Q: The target is a transcriptional regulator from Methanospirillum, with this sequence: MRKDDFLEIIHATADLNSQTVSLIRIMILWALNDVSPDGVTARHLKGALQVHEGSLYSNLDALERMGYIQSQMTRFESKEIKMYTITPAGLEEWKKLSRWFQMITRCHEDGQ

The starting binder is this nanobody, numbered sequentially along its chain: QVQLQESGGGLVQAGGSLRLSCTYSGQISSWYTMGWFRQAPGKERETVATIFLVDGDTQYADAVKGRFTISRDNAKDTVYLEMNSLKPEDTAVYYCASNRGYRIGTGYSNWGQGTQVTVSS

A: All structures and effects on binding here are computed predictions, presumably reasonable guesses, and none is measured.

Q: What does the binder substitution Tyr102His do?

A: Tyr102, in CDR3, lies against the target's Val40, Thr41, His44 and Met83, and its backbone hydrogen-bonds to that of Gly39. Histidine is expected to hurt. The mutant has no reliable bound model, so it is only an inference that the smaller, more polar ring covers this patch less well.

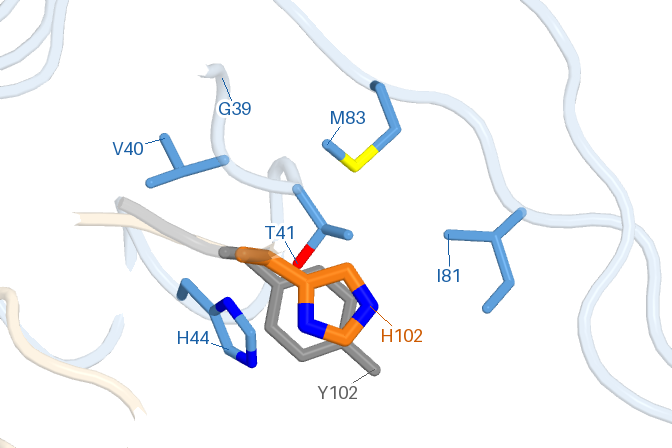
Tyr102His near target Gly39, Val40, Thr41, His44 and Met83, with the old side chain gray, the new one orange and target residues blue. These views use one predicted model apiece and draw its polar contacts as dashes; a bond that most other predictions lack is treated as absent in the text.

Q: What about Asn99Tyr, also in CDR3?

A: Asn99 hydrogen-bonds to the target's Asp38, and this substitution is also expected to hurt. The binder's placement becomes uncertain. Perhaps a bulky ring cannot offer a hydrogen bond from where the short amide does.

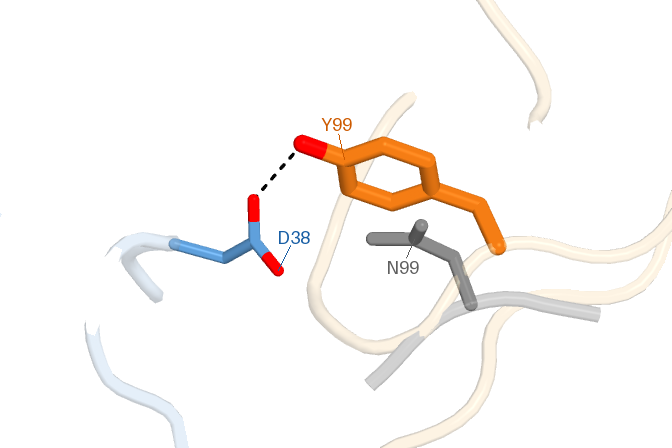
Asn99Tyr beside target Asp38.

Q: And a small side chain there, Asn99Ala?

A: Giving up the same amide next to target Asp38 is expected to hurt badly, so the starting design remains the current lead. Again no dependable complex emerges. With both a larger and a smaller residue falling short, asparagine's hydrogen bond probably matters.

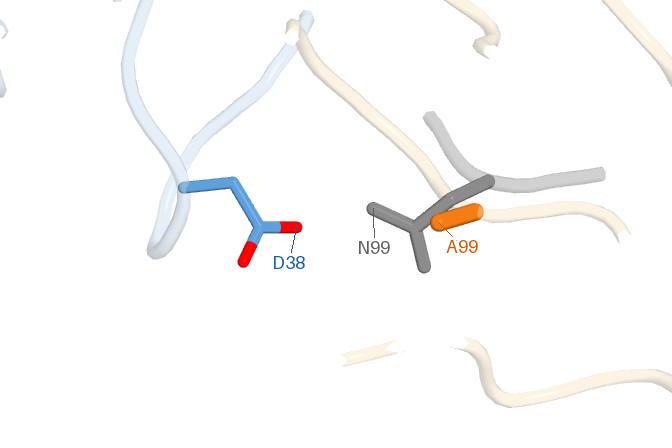
Asn99Ala beside target Asp38.

Q: How does Trp31Phe fare in CDR1?

A: Trp31 rests on a largely helical, hydrophobic patch of the target: Trp30, Ala31, Val35, Val40, Leu45 and Ala48. Phenylalanine is expected to help, and this mutant becomes the current lead. The new ring keeps target Trp30, Ala31, Val35 and Ala48, leaves Val40 and Leu45, and picks up Asp34. A smaller aromatic group may settle more comfortably against the helix.

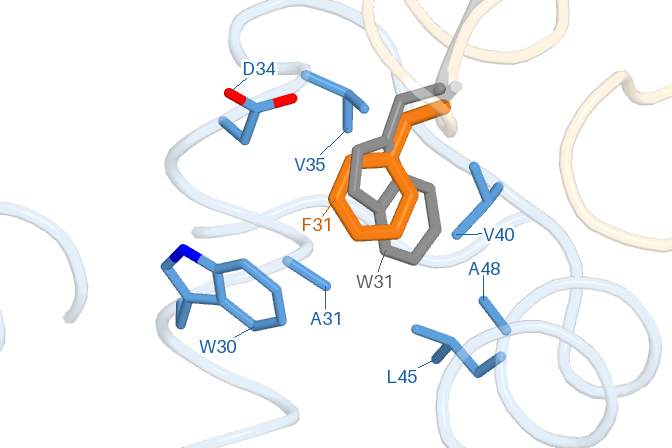
Trp31Phe among target Trp30, Ala31, Asp34, Val35, Val40, Leu45 and Ala48.

Q: What happens with Arg103Lys?

A: Arg103, in CDR3, forms a salt bridge with target Asp38. The swap is expected to help and is carried forward. Lysine retains the bridge, while the binder's framework Gln59 trades a hydrogen bond to target Lys79 for contact with Phe76. Since the charge is unchanged, the benefit may come from a subtle shift in how the binder sits.

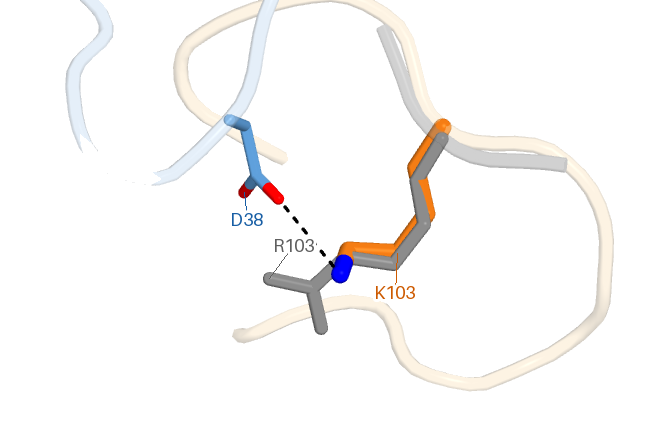
Arg103Lys next to target Asp38.

Q: With Lys103 in place, what does the reversal Phe31Trp do?

A: Phe31 touches target Trp30, Ala31, Asp34, Val35 and Ala48. Restoring tryptophan is expected to hurt, so phenylalanine stays. The larger ring reaches target Val40 but loses Trp30 and Asp34. Binder Tyr102 and Ile104 gain contact with target Val40 and Thr74, respectively, but binder Asp55 and Asp57 stop nestling against Gly47 and Arg43, and binder Asp62 loses a backbone hydrogen bond to Glu77. The extra bulk seems to nudge the whole interface.

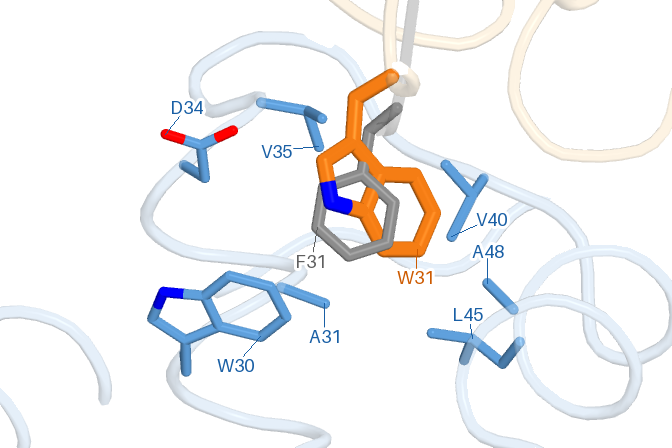
Phe31Trp among target Trp30, Ala31, Asp34, Val35, Val40 and Ala48.

Q: What comes of Phe31Arg + Ile104Val?

A: Phe31 occupies the patch around target Trp30 and Val35, while Ile104, in CDR3, leans on target Phe76. Together the substitutions are expected to hurt severely, and the pair is dropped. The mutant cannot be docked with confidence. A charge on a hydrophobic patch is a plausible cause, but neither change is tested alone.

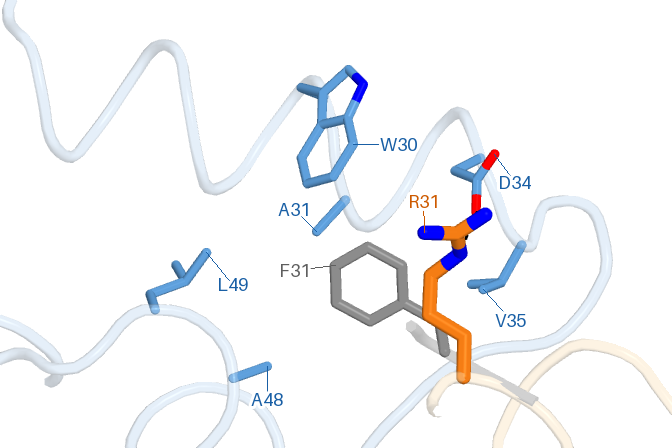
Phe31Arg among target Trp30, Ala31, Asp34, Val35, Ala48 and Leu49.

Q: How about Asp55Glu in CDR2?

A: Asp55 sits against target Gly47. Glutamate is expected to make little difference, and the current lead stands. It touches the same glycine with the same charge, so extra length alone appears to offer nothing.

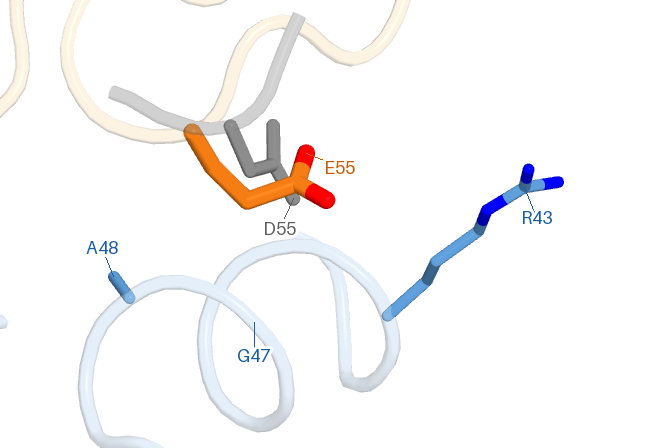
Asp55Glu near target Arg43, Gly47 and Ala48.

Q: What does Phe52Asn do in that loop?

A: Phe52 covers target Val40 and His44. Asparagine is expected to hurt a great deal and is not kept. It still touches His44 and even hydrogen-bonds to it, but no longer reaches Val40. The binder also loses contacts from Phe31 to target Asp34 and from Asp55 to Gly47, along with Asp62's backbone hydrogen bond to Glu77. A new polar bond apparently cannot replace a broad nonpolar surface here.

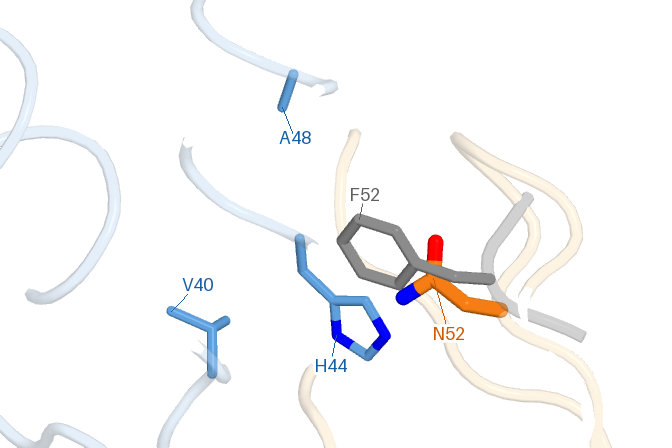
Phe52Asn facing target Val40, His44 and Ala48.

Q: And Phe31Leu?

A: Phe31 spans target Trp30, Ala31, Asp34, Val35 and Ala48, and replacing it with leucine is expected to hurt, so the ring stays. Leucine reaches only Ala31 and Val35. Binder Thr47, Asp55 and Asp57 also lose their close fit against target Phe76, Gly47 and His44, respectively. Being hydrophobic seems insufficient without the reach of a flat ring.

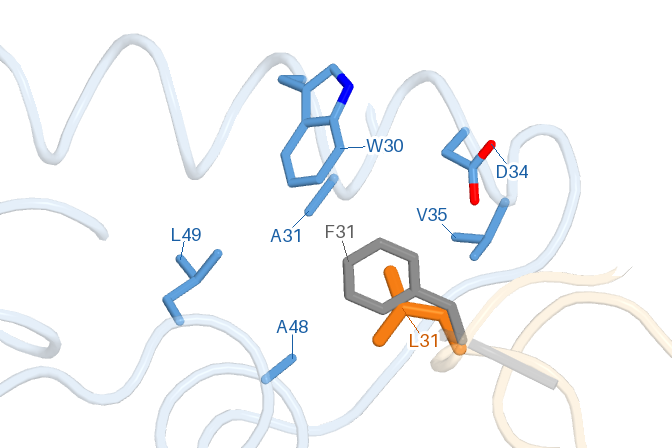
Phe31Leu among target Trp30, Ala31, Asp34, Val35 and Ala48.

Q: What is the prediction for Asp55Gln?

A: Asp55 still touches only target Gly47. Here the substitution is expected to help, and it joins the current lead. Gln55 keeps that contact and hydrogen-bonds to the backbone of target Arg43, while binder Ile104 gains target Thr74, Arg75 and Ile81. Glutamate is about as long and brings no gain, so the likely cause is removing the negative charge or adding a hydrogen-bond donor.

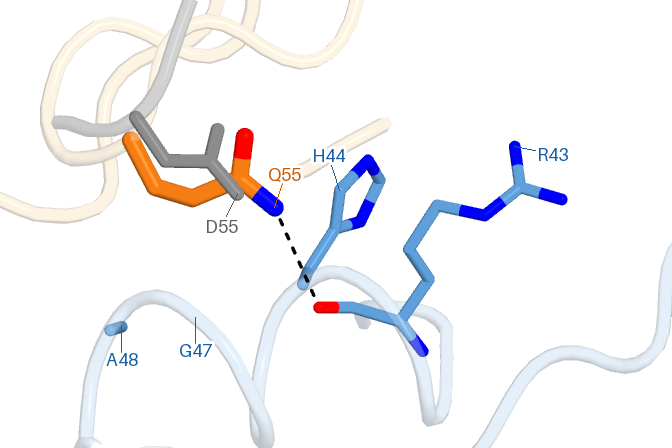
Asp55Gln near target Arg43, His44, Gly47 and Ala48.

Q: How does Gln55Gly + Ile104Val compare?

A: Gln55 engages target Arg43 and Gly47, and Ile104 lies across Thr74, Arg75, Phe76 and Ile81 on the target's strands. The pair is expected to help, making this mutant the current lead. Gly55 has no persistent partner, and Val104 keeps just Thr74 and Phe76, so the contacts do not explain the gain. Glycine might relax the CDR2 turn, or valine might fit more easily, but the credit cannot be assigned to either.

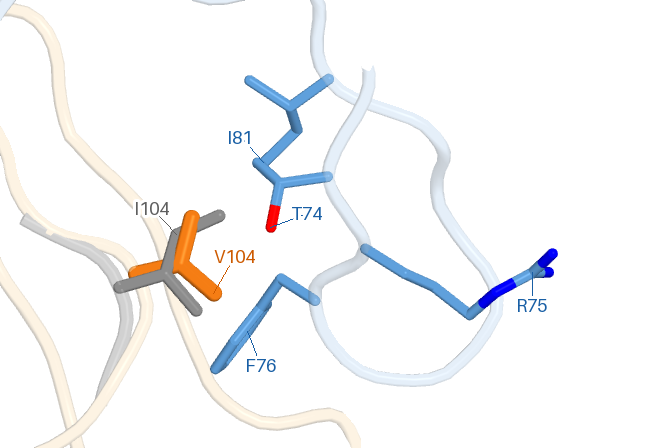
Ile104Val against target Thr74, Arg75, Phe76 and Ile81.

Q: What about Asp57Lys?

A: Asp57, in CDR2, forms a salt bridge with target Arg43 and both touches and hydrogen-bonds to His44. Reversing its charge is expected to hurt greatly, so aspartate is retained. Lysine loses those interactions and puts a positive charge near Arg43, which probably repels it. Farther away, target Asp34 loses its hydrogen bond from binder Ser29 and its snug contact with binder Arg100.

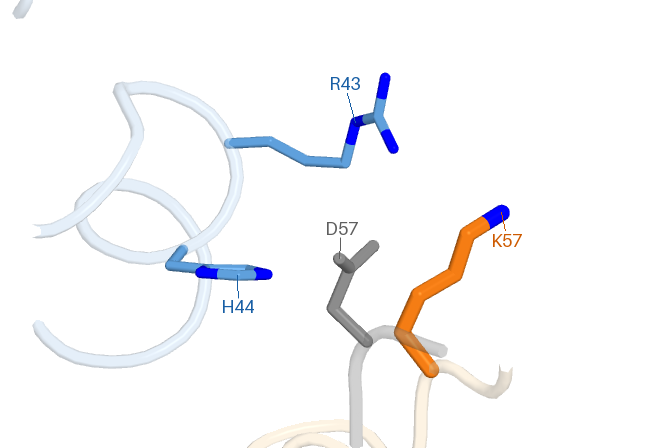
Asp57Lys beside target Arg43 and His44.

Q: What does Ser29Tyr do in CDR1?

A: Ser29 hydrogen-bonds to target Asp34. Tyrosine is expected to neither help nor hurt, leaving the current lead as it is. It finds no lasting contact with the target, while binder Lys103 settles against target Asp38. The serine's hydrogen bond may be dispensable, or its loss may be offset.

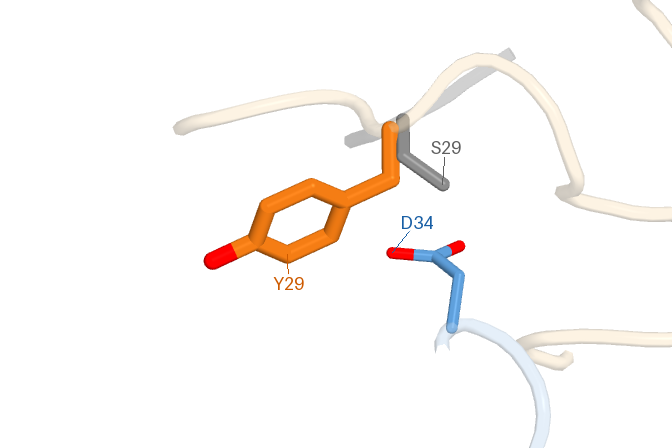
Ser29Tyr near target Asp34.

Q: And Phe31Tyr?

A: In the current lead, Phe31 meets target Trp30, Ala31, Asp34 and Val35. Adding a hydroxyl is expected to hurt, and the mutant is set aside. Tyrosine keeps all those neighbors and adds Ala48, so lost contact is not the explanation. The hydroxyl may be costly to bury in such nonpolar surroundings.

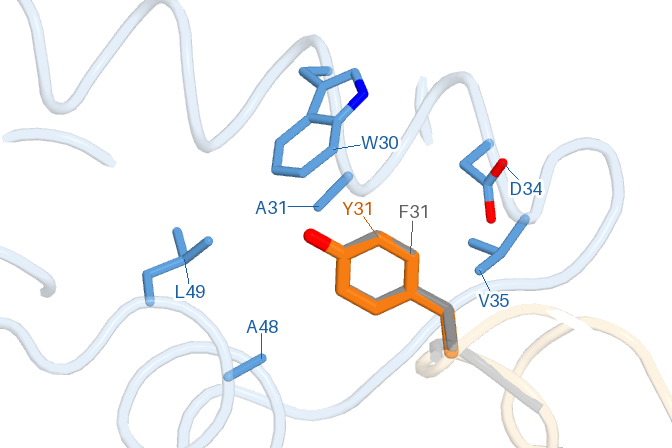
Phe31Tyr among target Trp30, Ala31, Asp34, Val35 and Ala48.

Q: What happens with Ser29Gly + Phe31Tyr?

A: Both original residues meet the same target helix, Ser29 at Asp34 and Phe31 at Trp30, Ala31, Asp34 and Val35. This combination is expected to hurt sharply and is not adopted. No trustworthy bound arrangement is found. The drop exceeds that for Phe31Tyr alone, suggesting that glycine adds harm in this setting. Since Ser29Tyr gives up the hydrogen bond at no clear cost, a looser CDR1 is a plausible reason.

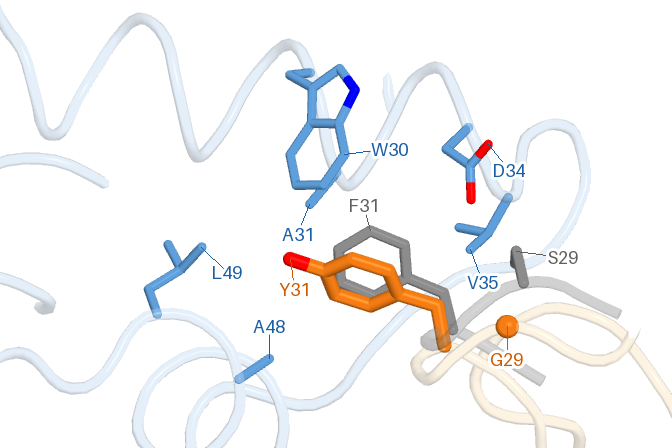
Ser29Gly + Phe31Tyr near target Trp30, Ala31, Asp34, Val35 and Ala48.

Q: How does Phe52Trp fare?

A: Phe52 lies over target Val40 and His44. With tryptophan, binding is expected to stay about the same, so phenylalanine remains. The larger ring keeps both neighbors, adds Ala48 and hydrogen-bonds to the His44 backbone. Aromatic coverage of Val40 and His44 seems to be what counts, and either ring supplies it.

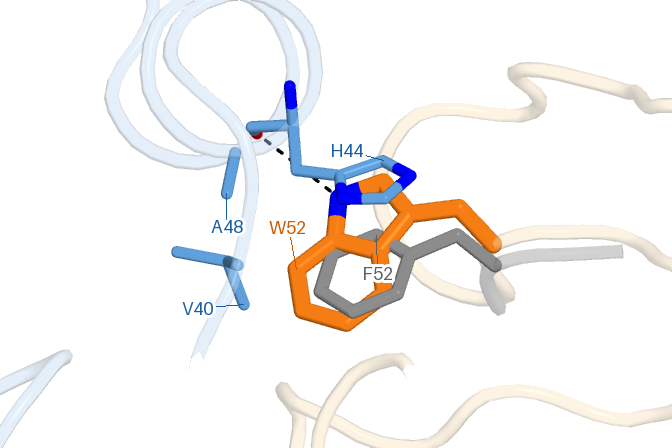
Phe52Trp facing target Val40, His44 and Ala48.

Q: Which design comes out best overall?

A: It is the mutant carrying Trp31Phe + Asp55Gly + Arg103Lys + Ile104Val. Relative to the start, these substitutions together are expected to help greatly, and the interface is modelled with confidence.

Its sequence is: QVQLQESGGGLVQAGGSLRLSCTYSGQISSFYTMGWFRQAPGKERETVATIFLVGGDTQYADAVKGRFTISRDNAKDTVYLEMNSLKPEDTAVYYCASNRGYKVGTGYSNWGQGTQVTVSS

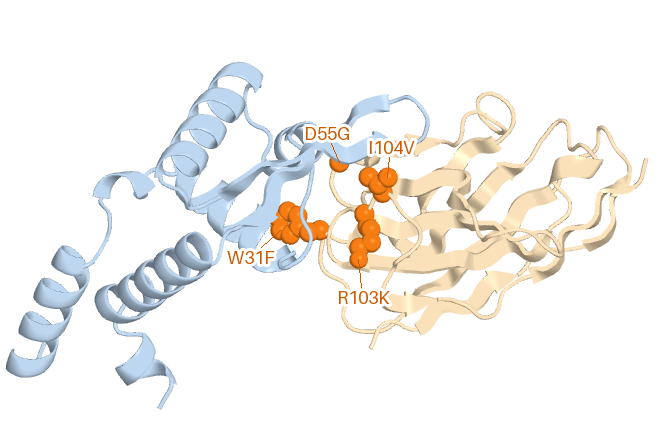
The whole final complex, with the target pale blue, the binder pale orange and the side chains that differ from the start as orange spheres.

Q: What does this target want from a binder?

A: The predictions favor aromatic side chains on its nonpolar patches. Binder position 31 prefers phenylalanine against target Trp30, Ala31 and Val35, ahead of tryptophan, leucine or tyrosine. Position 52 takes phenylalanine or tryptophan over target Val40 and His44, and position 102 prefers tyrosine to histidine beside target Thr41, His44 and Met83.

They also favor matched polar partners around those rings: binder Asp57 for target Arg43 and His44, and binder Asn99 and Lys103 for target Asp38. Binder Arg100 forms a salt bridge with target Asp34, though no mutant tests it. An uncharged residue suits binder position 55, and glycine there does best in company with Val104, which rests on target Thr74 and Phe76.

The changes to avoid in the binder, on these predictions, are a positive charge at 57, a small polar residue at 52, and loss of the asparagine at 99 or the phenylalanine at 31. Extra contacts alone are a poor guide to stronger predicted binding, which seems to depend more on each side chain's size and chemistry suiting its site.